Side-chain swaps in a nanobody against a HicB family antitoxin

The target is a bacterial HicB family antitoxin from a type II toxin-antitoxin system: MNTMTYNGYHARIEFDAEDEVFFGKIAGISDVIGFHGDSVAELKKAFHEAVDDYLETCRKIGKEPQRPYSGKMMFRVAPEVHRRAALAAELSGKSLNQWAEEVLEEAADHFAEARLSA

The starting nanobody, numbered sequentially along its chain, is: QLQLQESGPGLVKPSETLSLTCTVSGGDIFKIEATYGWIRQPPGKGLEWIGDINNLEYTNYNPSLENRVTISVDTSKNQFSLKLSSVTAADTAVYYCARLKGFTRRNPGNFVRGQGTLVTVSS

All structures and binding changes described here are computed predictions, not experimental observations.

The first mutant makes the swaps Phe103Gln + Thr104Ser in the binder's CDR3, where Phe103 rests against target Gly34 and Thr104 grazes target His36. In our computational screen, the pair is predicted to leave binding about unchanged. Gln103 still lies against Gly34, while Ser104 has no lasting contact, so an aromatic ring seems unnecessary for covering that glycine. The starting design remains the reference, meaning the best design so far and the parent of each new mutant.

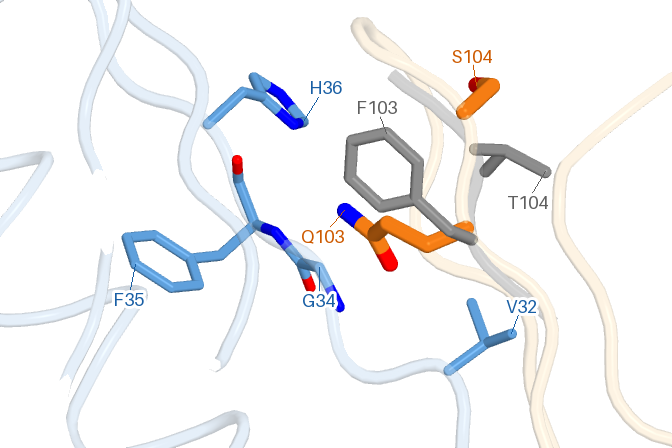
Phe103Gln + Thr104Ser near target Gly34 and His36, with old side chains in gray, new ones in orange and target residues in blue. Throughout, dashed lines are the polar contacts of just the one model drawn; a bond that most other predictions lack is treated as absent in the text.

Arg105Ala trims a CDR3 residue that leans on target Val21 and His36 and has a backbone hydrogen bond to the latter. With this swap in the reference, predicted binding is essentially unchanged. Ala105 only brushes the target, while binder Arg106 gains a hydrogen bond to the backbone of target Asp19, which may offset the loss. The swap is not kept.

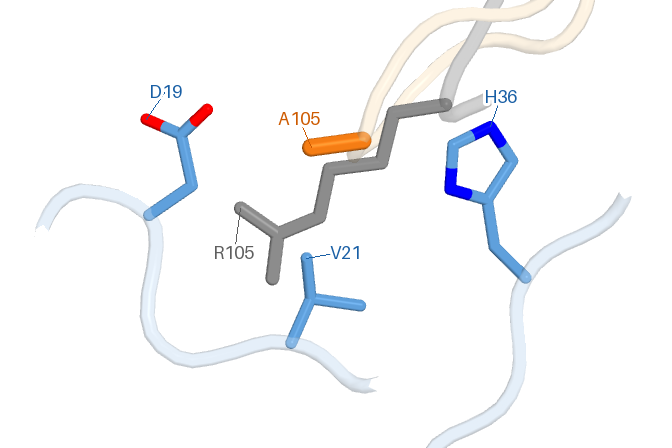
Arg105Ala with target Asp19, Val21 and His36.

Arg106Lys changes the next residue, which also has a backbone hydrogen bond to target His36. The mutant's modelled grip is no tighter or looser than before. Lys106 keeps that bond and forms a salt bridge with target Asp19, and binder Arg105 reaches target Phe23. These added contacts bring no evident benefit, and Arg106 stays.

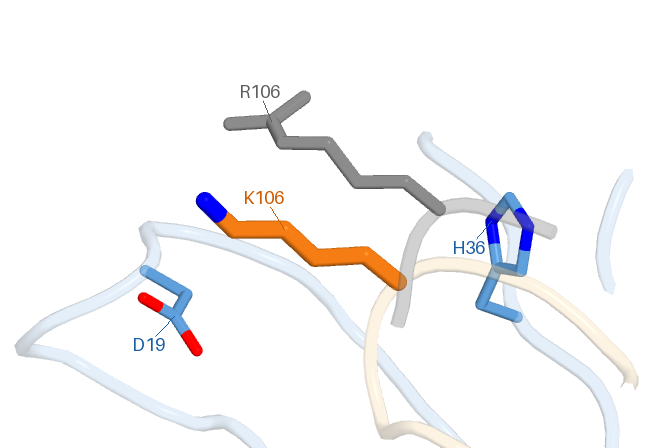
Arg106Lys with target Asp19 and His36, the old binder overlaid on the new pose.

Glu57Thr + Tyr58Gly alters CDR2, where Glu57 has no stable partner and Tyr58 skims target Ser30 and Met74. The screen predicts about the same binding. Thr57 sits against Ser30 and hydrogen bonds to its backbone, Gly58 loses touch, and binder Phe111 meets target Thr57. Gains and losses may cancel, and the reference stands.

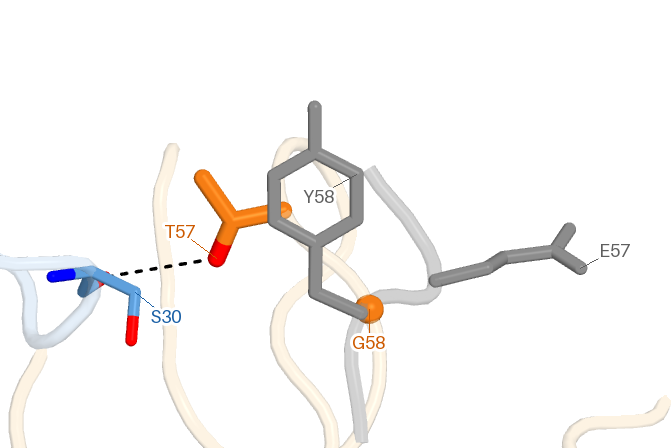
Glu57Thr + Tyr58Gly with target Ser30, the old binder overlaid on the new pose.

Glu33Asp shortens a CDR1 side chain that forms a salt bridge with target Lys25 and lies against target Val32. When it is introduced, computed binding hardly moves. Asp33 preserves both contacts, which suggests that either acid can reach the lysine. Glu33 is retained.

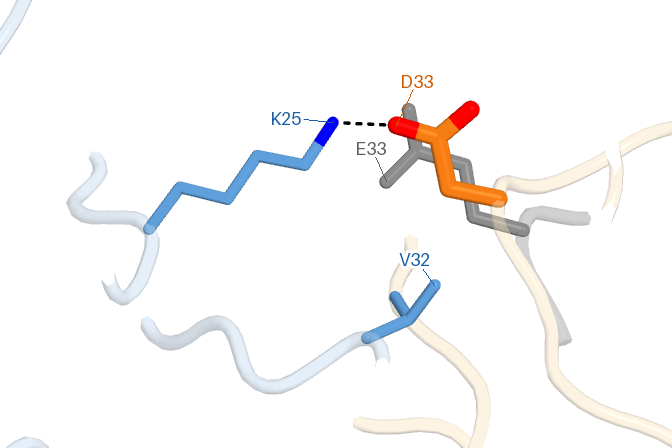
Glu33Asp with target Lys25 and Val32.

Tyr58Leu + Phe103Met replaces two aromatic residues, the first lightly touching target Ser30 and Met74 and the second covering target Gly34. The predicted grip is much as before. Leu58 makes no steady contact, while flexible Met103 spreads across target Phe23, Lys25, Gly34 and His36. This strand surface appears to accept several kinds of side chain. Neither swap is carried forward.

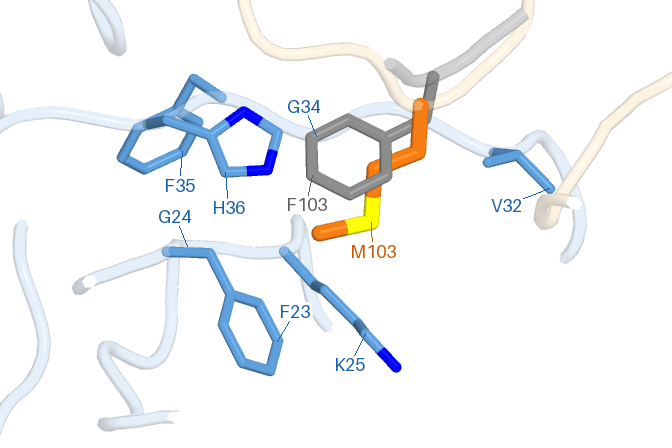
Phe103Met with target Phe23, Lys25, Gly34 and His36.

Thr35Arg + Gly109Tyr enlarges Thr35 in CDR1, which just reaches target Asp31 and Val32, and Gly109 in CDR3, which has no regular contact. In the screen, the pair is predicted to weaken binding greatly. The mutant has no reliable bound arrangement, so contacts cannot explain the loss. Arginine may be hard to accommodate, or the loop may need its glycine. Both swaps are dropped.

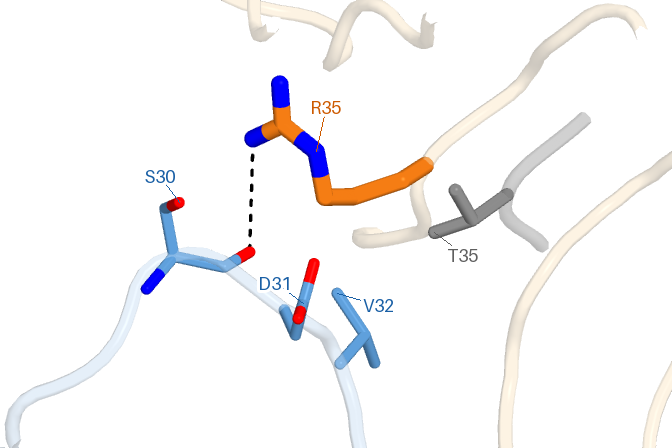
Thr35Arg with target Ser30, Asp31 and Val32.

Thr35Tyr changes only the threonine that grazes target Asp31 and Val32. When it enters the reference, predicted binding improves. Tyr35 presses against both residues, probably filling space that threonine leaves open. In CDR3, Arg105 gains contact with target Phe23 and Arg106 forms a salt bridge with target Asp19, although similar contacts appear with Arg106Lys to no benefit. This mutant becomes the reference.

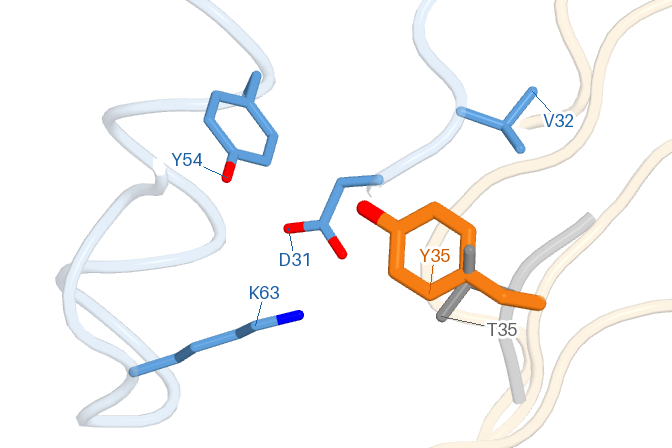
Thr35Tyr with target Asp31, Val32, Tyr54 and Lys63.

Thr104Ile + Asn110Ser changes two CDR3 residues with no consistent target contact in this reference. The mutant's expected grip is far looser than before. It cannot be placed on the target with confidence, so the cause is unclear, though either residue might help shape the loop without touching the target. The reference is unchanged.

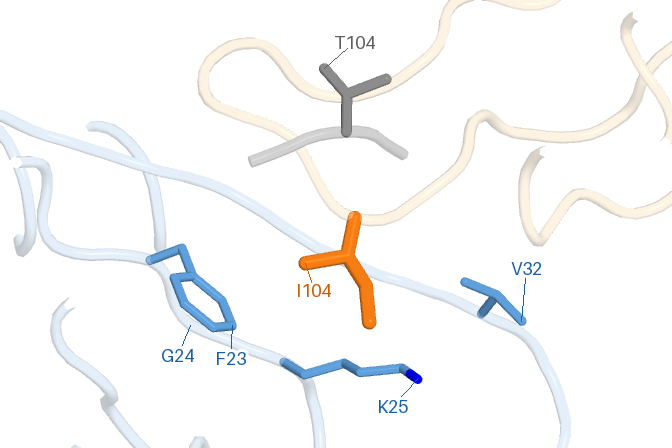
Thr104Ile overlaid on the earlier design's pose, with target Phe23, Gly24, Lys25 and Val32.

Glu33Phe + Thr104Ile combines the same swap at noncontacting Thr104 with replacement of the acid that meets target Lys25 and Val32. The screen predicts much weaker binding, again without a dependable pose. Phenylalanine cannot form the salt bridge, but Thr104Ile is shared with the previous mutant and is also a suspect. Neither is tested alone, and neither is kept.

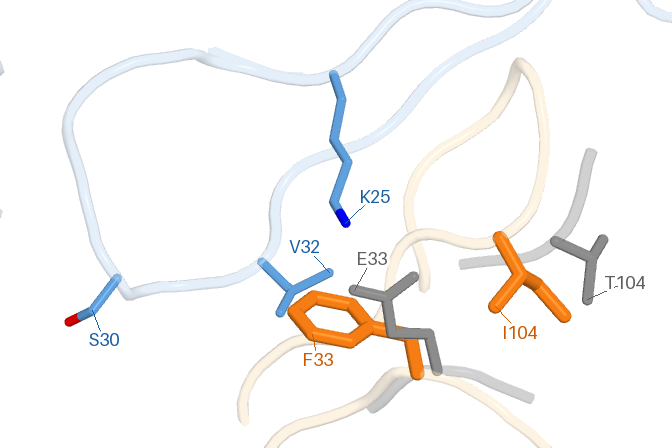
Glu33Phe + Thr104Ile overlaid on the earlier design's pose, with target Lys25, Ser30 and Val32.

Tyr35Ile + Lys101His replaces the tyrosine on target Asp31 and Val32, along with a CDR3 lysine that touches target Ile33 and forms a salt bridge with target Asp53. With both swaps in place, modelled binding improves. Ile35 keeps the tyrosine's partners, while His101 nestles against target Asp31, Tyr54 and Thr57 and hydrogen bonds to target Lys63.

The pose also shifts. Binder Gly102 now forms backbone-to-backbone hydrogen bonds with target Val32 and Gly34, and binder Phe103 reaches Val32. Binder Tyr58 leaves target Ser30, and binder Arg105 leaves target Asp16 and Phe23. The new backbone pairing plausibly outweighs those losses, though neither swap can be credited alone. Both pass into the new reference.

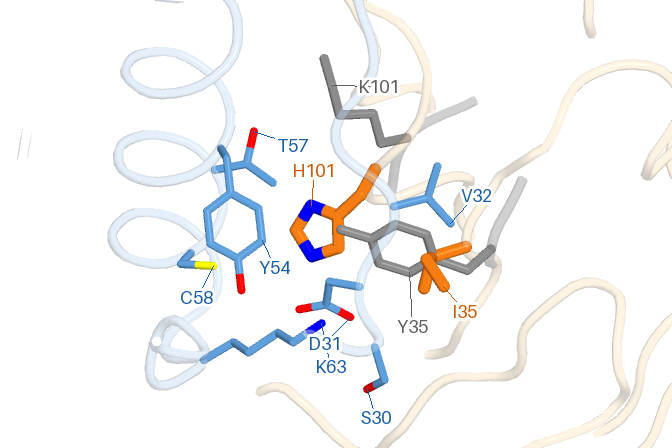
Tyr35Ile + Lys101His with target Asp31, Val32, Tyr54, Thr57 and Lys63.

His101Asp + Phe103Leu replaces the histidine among target Asp31, Tyr54, Thr57 and Lys63, and the ring over target Val32 and Gly34. The computed grip is far looser, and no trustworthy pose emerges. Position 103 accepts other residues in earlier mutants, so the likelier cause is Asp101, which would bring a negative charge close to target Asp31. The pair is discarded.

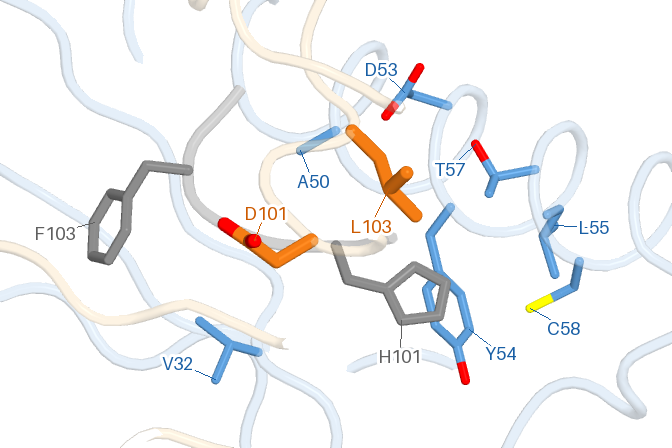
His101Asp + Phe103Leu overlaid on the earlier design's pose, with target Val32, Asp53, Tyr54 and Thr57.

Ala34Trp + Ile35Phe puts two rings into CDR1, where Ala34 brushes target Val32 and Ile35 rests on target Asp31 and Val32. Our screen predicts a large loss of binding. The new residues keep those contacts, and binder Asn60 gains hydrogen bonds to target Ser30 and Gln66. However, binder Leu47 comes away from target Lys60 and Ile61, and binder His101 from target Thr57. The combined bulk may lever the nanobody off that helix. The reference stays.

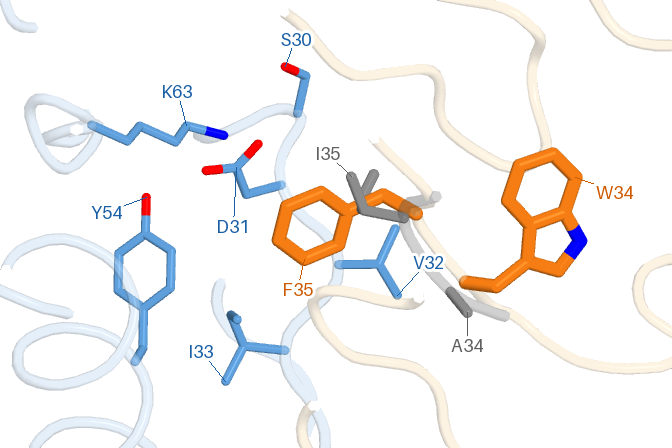
Ala34Trp + Ile35Phe with target Asp31, Val32, Tyr54 and Lys63.

Gly102Arg + Arg106Lys changes the glycine paired with the backbone of target Val32 and Gly34, and an arginine that now skims target Glu49. Introducing them sharply weakens predicted binding. Neither new residue holds a contact, binder His101 loses target Asp31 and Lys63, and binder Leu47 loses target Lys60, although binder Arg105 gains a backbone hydrogen bond to target His36. Arg106Lys alone is neutral in the starting design, so suspicion falls on Gly102Arg. Neither is adopted.

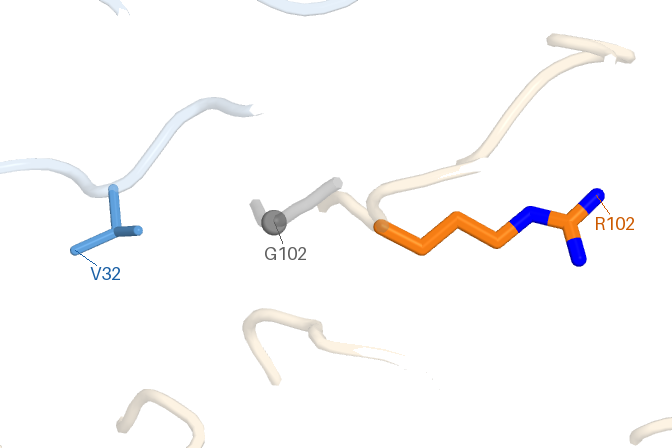
Gly102Arg with target Val32.

Ala34Val modestly enlarges the CDR1 residue that brushes target Val32. The mutant's predicted grip is about equal to the reference's. Val34 has no persistent contact, and binder Arg105 settles against target His36. Position 34 seems to contribute little directly, and it remains alanine.

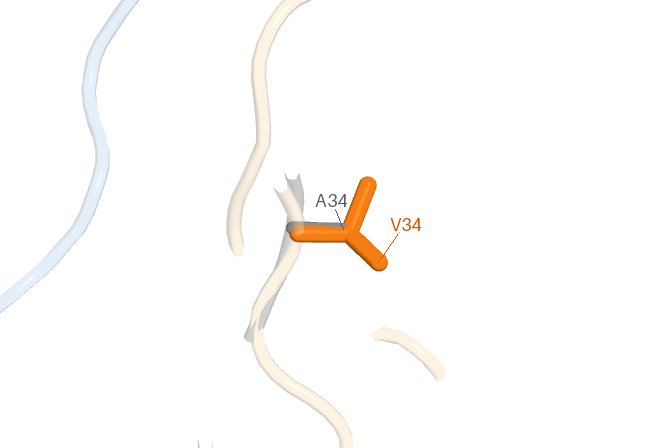
Ala34Val, with no target residue near enough to be drawn.

Gly102Gln changes only the glycine that hydrogen bonds to target Val32 and Gly34. In the screen, it is predicted to weaken binding severely. Gln102 loses both backbone bonds and merely grazes Val32, while binder His101 loses its bond to target Lys63 and binder Leu47 parts from target Lys60. As with arginine, a side chain here probably keeps the two backbones from approaching closely. Gly102 is kept.

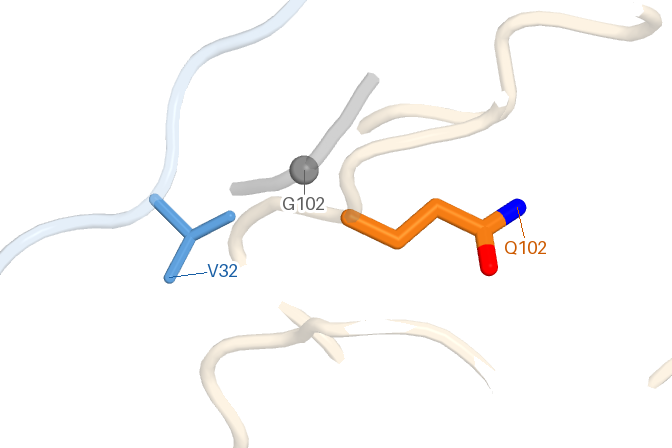
Gly102Gln with target Val32.

Asn107Gly + Pro108Glu changes two CDR3 residues that have no steady hold on the target. When the pair is introduced, computed binding improves. Gly107 makes a backbone hydrogen bond to target Glu49, while Glu108 has no lasting partner. Binder Arg106 gains a salt bridge with target Glu42 and lies along target Lys45 and Ala46. Adding glycine and removing proline may together free the loop to follow this helix. Both swaps are kept.

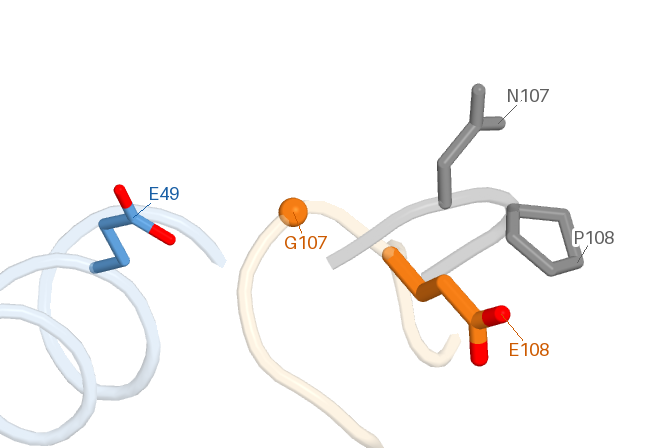
Asn107Gly + Pro108Glu with target Glu49, the old binder overlaid on the new pose.

The best design overall carries Thr35Ile + Lys101His + Asn107Gly + Pro108Glu. It is predicted to bind far better than the start, with a confidently modelled interface.

Its sequence is: QLQLQESGPGLVKPSETLSLTCTVSGGDIFKIEAIYGWIRQPPGKGLEWIGDINNLEYTNYNPSLENRVTISVDTSKNQFSLKLSSVTAADTAVYYCARLHGFTRRGEGNFVRGQGTLVTVSS

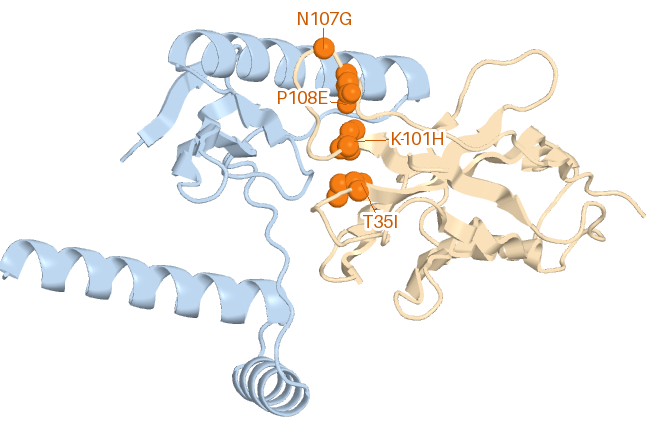
The whole final complex, with the target in pale blue, the binder in pale orange and the side chains that differ from the start as orange spheres.

Against this target, the predictions favor a CDR3 that pairs its backbone with target Val32 and Gly34, using glycine at binder position 102. Beside it, histidine at 101 suits the site formed by target Asp31, Tyr54, Thr57 and Lys63. Binder Phe103 covers the adjoining strand surface, where glutamine and methionine appear tolerable in the starting design. Further along, the favored loop has Gly107 and Glu108 together, with Arg106 forming salt bridges to target Glu42 and Glu49.

In CDR1, the predictions favor a largely hydrophobic residue at 35, such as isoleucine or tyrosine, against target Asp31 and Val32. Either acid at binder position 33 can pair with target Lys25. The binder's hydrophobic Ile39, Leu47, Trp49, Leu100 and Phe111 gather around target Ile61, though no swap tests them.

The clearest thing to avoid is a long side chain in place of binder Gly102. Paired aromatic bulk at 34 and 35 is also disfavored. Arginine at 35, aspartate at 101, phenylalanine at 33, isoleucine at 104, tyrosine at 109 and serine at 110 all warrant caution, although each appears only in double mutants and its share of the predicted loss is unknown.